A binder for this site on the TIGR04540 family protein from Tissierellia had to cover exposed aromatic and aliphatic side chains while accommodating the acids and lysines among them. The starting point was an antibody Fv. None of the designs was made or assayed, and all structures and binding effects are predictions.

Target: MITYYKNQIDLANSLKNIIDKYWAMEVDEEEFIKYLKQVAEKNKDLLYKEGDYTTTVRQKLGVKRLGLLTKILENS

Starting Fv: VH: EVQLVESGGVLVKPGGSLKLSCAASGFTFSSYAMSWVRQTPEKRLEWVATINSKGTRIYYTDDVKGRFTVSRDNARNNLFLQMSHLRSEDTGIYYCSRTEGFIVIEFWGRGTTLTVSS VL: DIQMTQSPTSLSVSVGETVTITCRISENISFRLAWYQQKEGKSPQLLVYAADLLEDGVPSRFSGSGSGTQYSLKINSLQSEDFGNYYCQHNYRYPTTFGGGTKVEIK

In silico complex, binder last:
Amino acid sequence: MITYYKNQIDLANSLKNIIDKYWAMEVDEEEFIKYLKQVAEKNKDLLYKEGDYTTTVRQKLGVKRLGLLTKILENS
Amino acid sequence: EVQLVESGGVLVKPGGSLKLSCAASGFTFSSYAMSWVRQTPEKRLEWVATINSKGTRIYYTDDVKGRFTVSRDNARNNLFLQMSHLRSEDTGIYYCSRTEGFIVIEFWGRGTTLTVSS
Amino acid sequence: DIQMTQSPTSLSVSVGETVTITCRISENISFRLAWYQQKEGKSPQLLVYAADLLEDGVPSRFSGSGSGTQYSLKINSLQSEDFGNYYCQHNYRYPTTFGGGTKVEIK
């Protein structure tokens, strides 16, 4: 799976798609969590601005997906 | 609006067989994992089975393995629970449910009542 | 299997009181806990998932908290429609299991 992204839109789309696949139980939970943590670490400048999620990520994911993402990233 | 309507629950003698059905509407059924959860007469909740969106990954609680089979028809938006070798301990209300990450039961159906008694 | 201990088993309370229900788990489940409400004669409904995330449409008087092996559901200023049974559920691994339930009833 791709872990580096060129822009915020591609990052946000990939996060949305993998979260949706996780909710559908189409991906293994351990691999899902590992992937999210890797993507967040490798794409900090696209994911965050001034300590908050970027506008593109917020808009593309929505509140529910962002809540899950935040929960996973906060629990190493 | 999400709707899940179960049917097929009746009185069955021990050792009998029964198939429960669940009709789903108001969402893209083929995009979601689904579960069966039952509630005993004592009001305890027990997870029974989960099936992923494609029907390729299926999980059962231990005491129903080999007796219950979960399936889905994504073209007709139906979830099924085929049960055999029924026991009195299988008595309860059976809920069809839409499941999301961490096996969270986001939406519950209306329930259908199975009674296993002689 | 993961053991779930829900307390109290029942509560007798008045409208406007604050209620706290606790779920203790036999091992660390790392926020993988949900709370459900079941009103008399109705199906259960999801209130909280991932320990403290509120499901859409659930009133803000409900909140979840906790970590590791102990989690709580809080109902601030209980309303008449909040009476019923409450269940916790771990979703850490198969089999997922539920707590024994807490009946919240009018005093």

Numbering runs sequentially along each chain, and binder residues are marked VH or VL. At the start, CDR-H1 and CDR-H2 gathered around target A24, M25 and E26, where a helix gave way to a loop. CDR-H3 reached target Y22, W23 and K64, while VL lay along the stretch from target K64 to N75.

## Candidate 1: VH E100M

The swap VH E100M, in CDR-H3, was computed to be favorable and gave a new incumbent. Glutamate had rested against target W23 and formed a salt bridge with target K64; methionine packed against both. VH A33 also gained contact with target A24, while VH F102 lost its backbone hydrogen bond to target Y22. A nonpolar chain probably suited the indole and the lysine's hydrocarbon stem, especially as VH E106 and VL E55 still paired with that charge.

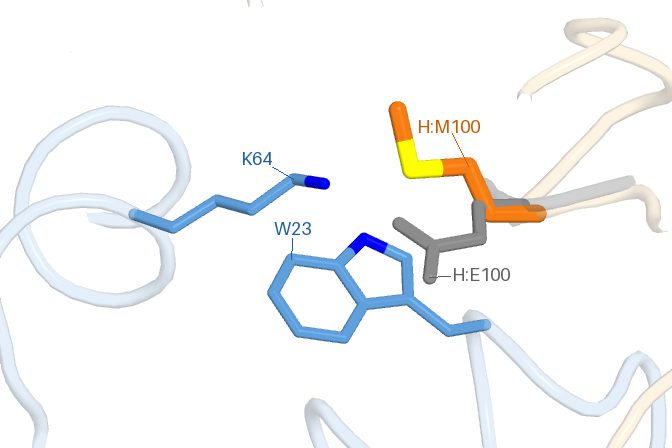
VH E100M beside target W23 and K64, with the old side chain gray, the new one orange and target residues blue. The close-ups each come from a single predicted structure, whose polar contacts are dashed; the text goes by what most predictions agree on, which may be fewer bonds.

## Candidate 2: VH G101S, VL D52E

Together, VH G101S and VL D52E were predicted to be harmful. In CDR-H3, serine kept glycine's backbone hydrogen bond with target W23 and added packing and a hydrogen bond at target Y22. In CDR-L2, glutamate retained the salt bridge to target K71 but came near target E74. Either that repulsion or the loss of glycine's backbone freedom could have outweighed the gains.

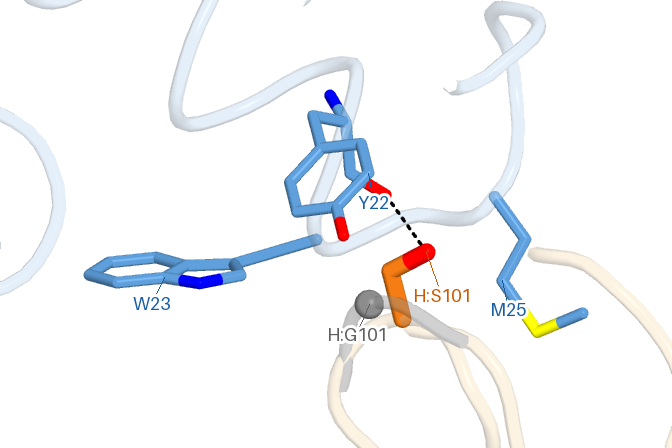
VH G101S with target Y22, W23 and M25.

## Candidate 3: VH R57K, VL L53R

Pairing VH R57K with VL L53R was computed to be unfavorable. The CDR-H2 arginine had skimmed target M25 through D28, and lysine brushed only M25 and E26. In CDR-L2, arginine lay on target G67 as leucine had. Positive charge near the target's lysines may have been costly, but the contacts did not establish a cause.

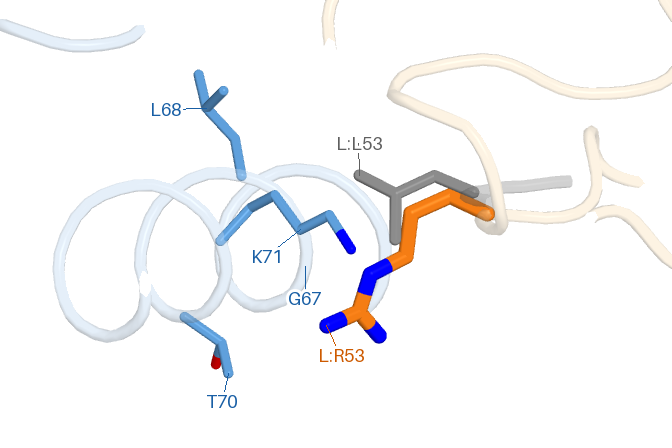
VL L53R with target G67, L68, T70 and K71.

## Candidate 4: VH I103A, VL Y49M

VH I103A and VL Y49M were jointly predicted to be helpful, and both were carried forward. Alanine gave up the CDR-H3 isoleucine's contact with target M25, while the framework methionine took tyrosine's place against target K64. Elsewhere, VH N52 and VH R57 gained hydrogen bonds to the backbone of target M25, and VH F102 gained contact with target E29. The smaller side chains perhaps let the loops settle, though neither swap could be credited alone.

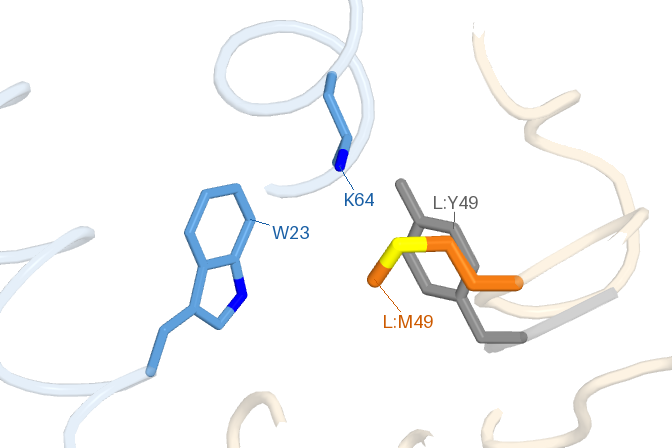
VL Y49M near target W23 and K64.

## Candidate 5: VH S53I, VL F31K

The combination of VH S53I and VL F31K was computed to be strongly unfavorable. The CDR-H2 serine had hydrogen-bonded with target A24 and E26, and the CDR-L1 phenylalanine had covered target K71 and N75. No reliable complex emerged, so the new contacts were unknown. Lysine facing lysine was one plausible liability, and a branched side chain crowding the backbone was another.

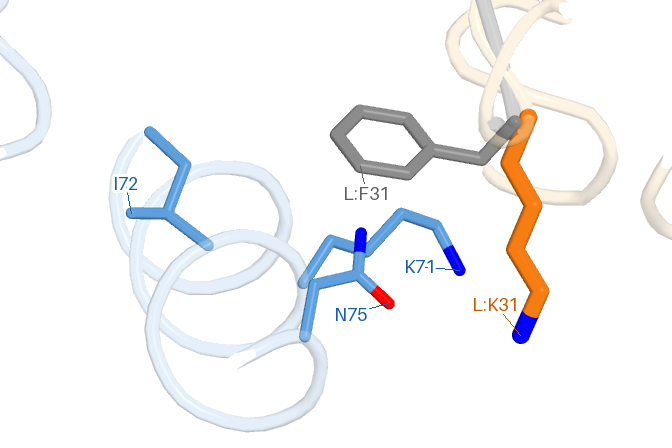
VL F31K with target K71, I72 and N75.

## Candidate 6: VH S53L

On its own, VH S53L was predicted to be harmless but no improvement, so the incumbent stood. Leucine preserved the backbone hydrogen bond with target A24 and packed against A24 and E26. Hydrogen bonds to target E26 disappeared here and at VH N52 and VH K54. The added packing apparently offset the polar losses.

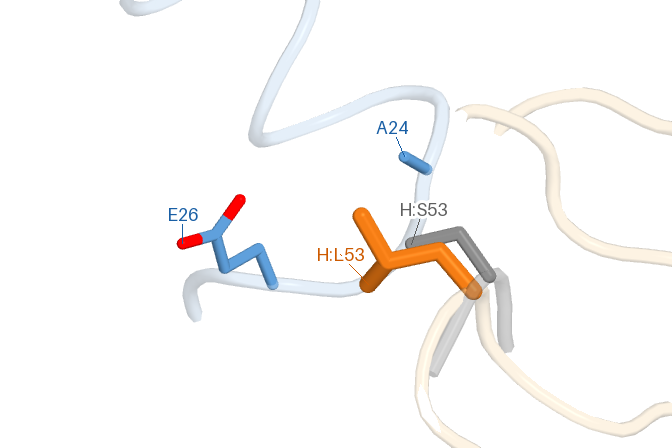
VH S53L next to target A24 and E26.

## Candidate 7: VH A33M

In CDR-H1, VH A33M was predicted to be very harmful. Alanine's methyl group had sat against target A24 and M25, and with methionine the Fv could not be placed with confidence. Most likely the longer chain had no room where the target's loop nestled into VH.

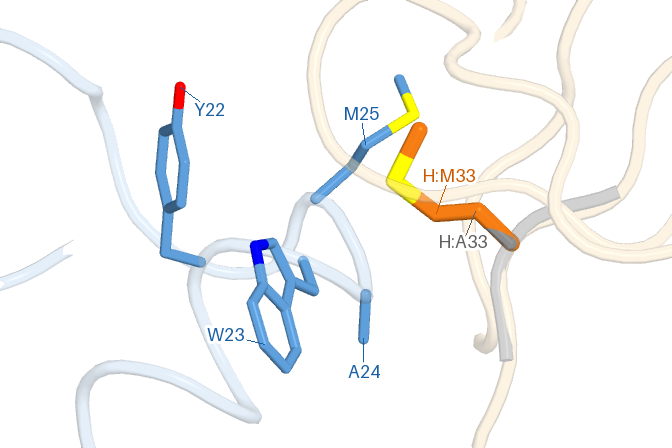
VH A33M laid onto the earlier design's pose, with target Y22, W23, A24 and M25.

## Candidate 8: VL S30T, VL F31S

The adjacent CDR-L1 swaps VL S30T and VL F31S were computed to be unfavorable by a wide margin. Threonine lost a glancing contact with target N75. The new serine only grazed target K71, where phenylalanine had spanned K71 and N75, and VH F102 came away from target E29. Losing the broad aromatic face seemed the likelier cause, although it was not isolated.

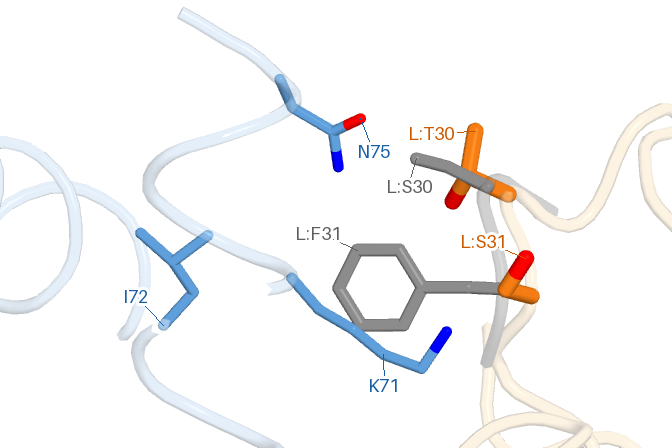
VL F31S and VL S30T with target K71, I72 and N75.

## Candidate 9: VH S53P, VL Y94V

VH S53P with VL Y94V was predicted to be harmful. Proline, which has no amide hydrogen, touched target A24 and E26 but made none of serine's hydrogen bonds. VH N52 let go of target M25, and VH K54 lost its backbone bond to target E26. In CDR-L3, valine dropped only a faint contact with target M25, which suggested that the disturbed CDR-H2 mattered more.

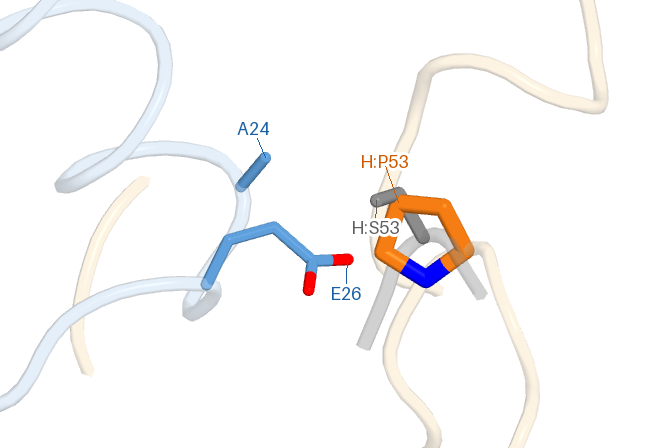
VH S53P beside target A24 and E26.

## Candidate 10: VH K54R

Computed to be neutral, VH K54R was not kept. Arginine retained the CDR-H2 lysine's packing and backbone hydrogen bond with target E26 and added a salt bridge. The ion pair may merely have repaid the cost of shedding water and ordering a long side chain.

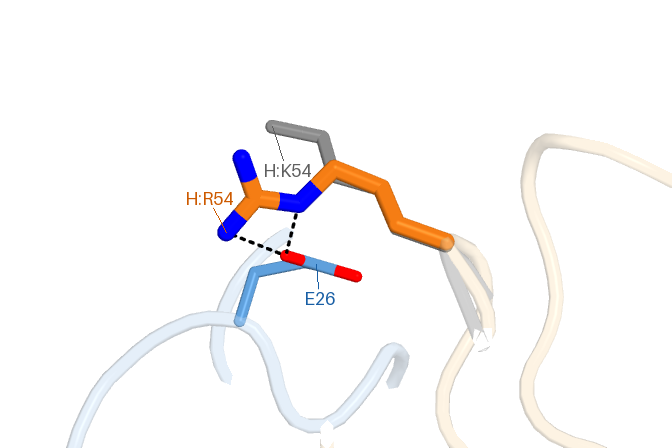
VH K54R with target E26.

## Candidate 11: VH M100Y

VH M100Y was predicted to be harmless, with no gain to displace the incumbent. Tyrosine packed against target W23 and K64 as methionine had, and also hydrogen-bonded to the lysine. This fitted a position that valued nonpolar coverage more than a polar link.

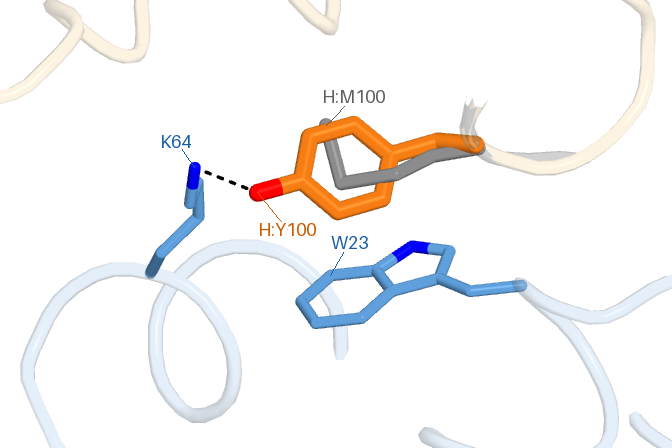
VH M100Y against target W23 and K64.

## Candidate 12: VH N52S, VL A50P

Combining VH N52S and VL A50P was computed to be unfavorable. Serine still touched target M25 and bonded to target E26, but lacked asparagine's hydrogen bond to the M25 backbone. In CDR-L2, proline only brushed target K71, like the incumbent's alanine, yet neighboring VL M49 lost target K64. These losses may have outweighed new contacts from VH R57 to target V27 and from VL Y94 to target M25.

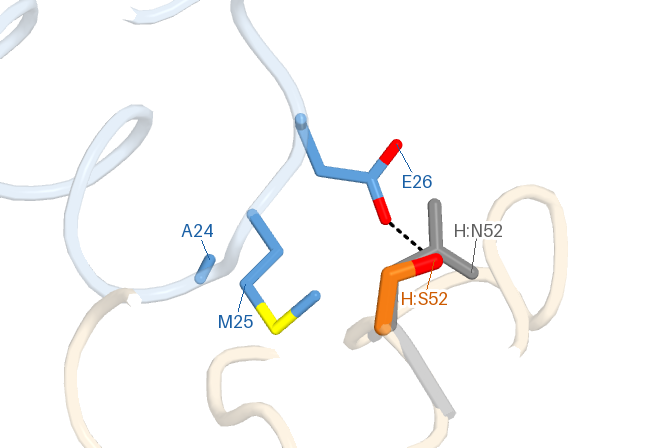
VH N52S with target A24, M25 and E26.

## Candidate 13: VL M49W, VL T96S

VL M49W and VL T96S were predicted to be helpful as a pair, and this candidate became the incumbent. Methionine had reached only target K64, whereas tryptophan spread across target W23, K64 and L68. VH N52 traded its bond to the target M25 backbone for packing on E26. Neither residue at VL 96 held a lasting target contact, so the broad indole was the probable, though unproven, source of the gain.

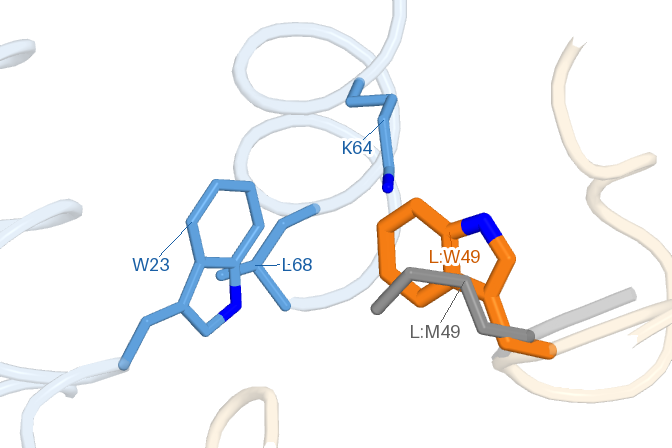
VL M49W with target W23, K64 and L68.

## Candidate 14: VL S30N, VL W49Y

Introducing VL S30N with VL W49Y was computed to be unfavorable. The restored tyrosine met target K64 but missed W23 and L68, and VL L53 lost contact with target K71. Asparagine gave up only a marginal touch on target N75. The comparison again suggested that tryptophan's wider reach was valuable.

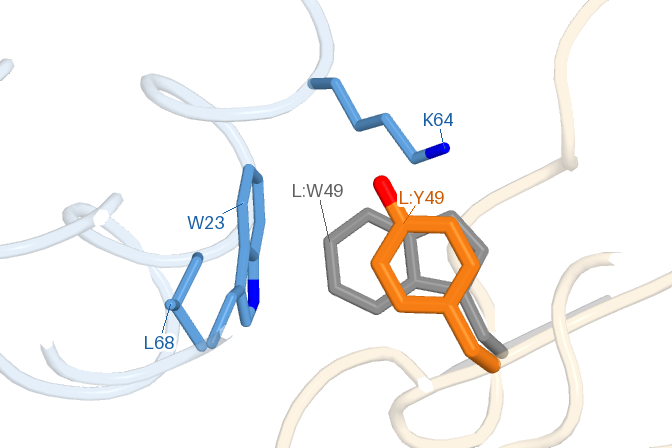
VL W49Y with target W23, K64 and L68.

## Candidate 15: VH T56S

The CDR-H2 swap VH T56S was predicted to be harmless, without benefit, and threonine stayed. Neither side chain engaged the target consistently, so removing a methyl group presumably mattered little. VH F102 picked up contact with target M25, to no evident effect.

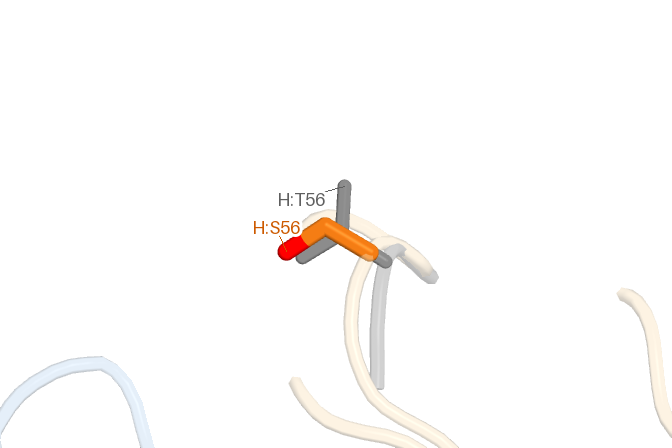
VH T56S, with no target residue close enough to be drawn.

## Candidate 16: VL R32K

In CDR-L1, VL R32K was computed to be neutral, leaving the incumbent in place. Lysine reproduced arginine's salt bridge with target E29, and VH S53 gained packing on target A24. Either cation appeared to serve.

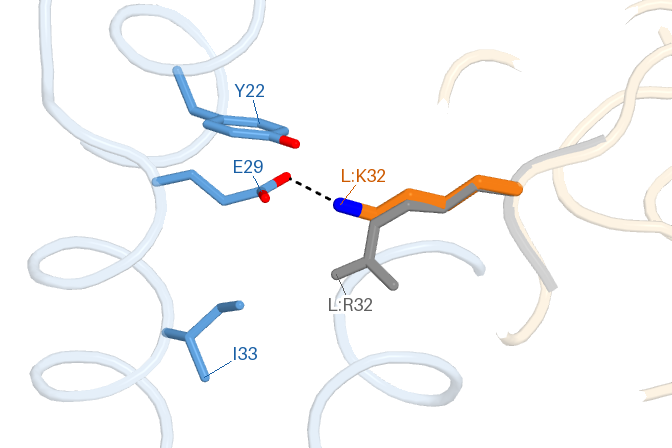
VL R32K with target Y22, E29 and I33.

## The resulting Fv

The best design was candidate 13, carrying VH E100M, VH I103A, VL Y49W and VL T96S relative to the start. Together these were computed to be strongly favorable, and the interface was modelled with confidence.

Final Fv: VH: EVQLVESGGVLVKPGGSLKLSCAASGFTFSSYAMSWVRQTPEKRLEWVATINSKGTRIYYTDDVKGRFTVSRDNARNNLFLQMSHLRSEDTGIYYCSRTMGFAVIEFWGRGTTLTVSS VL: DIQMTQSPTSLSVSVGETVTITCRISENISFRLAWYQQKEGKSPQLLVWAADLLEDGVPSRFSGSGSGTQYSLKINSLQSEDFGNYYCQHNYRYPSTFGGGTKVEIK

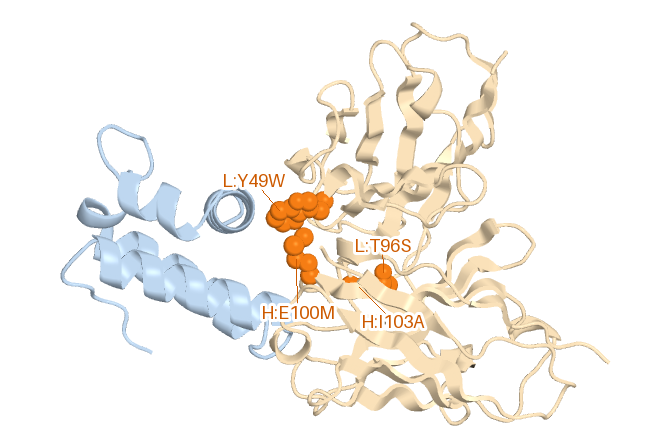
The final complex, with the target pale blue, the binder pale orange and side chains that differ from the start as orange spheres.

The predictions favored nonpolar coverage of target W23, K64 and L68, with methionine or tyrosine at VH 100 and probably tryptophan at VL 49. They also pointed to keeping an aromatic face at VL 31 against target K71 and N75. Complementary charges accompanied this packing: VH E106 and VL E55 for target K64, VL D52 for target K71, VH R57 for target D28, and arginine or lysine at VL 32 for target E29.

Around target A24 to E26, they favored a small residue at VH 33 and a CDR-H2 that kept its backbone bond to A24, with serine or leucine acceptable at VH 53. Bulk at VH 33 was the clearest thing to avoid. Paired swaps cast less certain doubt on proline at VH 53 or VL 50, added positive charge at VL 31 or VL 53, a longer acid at VL 52, and replacing VH G101. An extra hydrogen bond or salt bridge to an already partnered charge brought no predicted gain.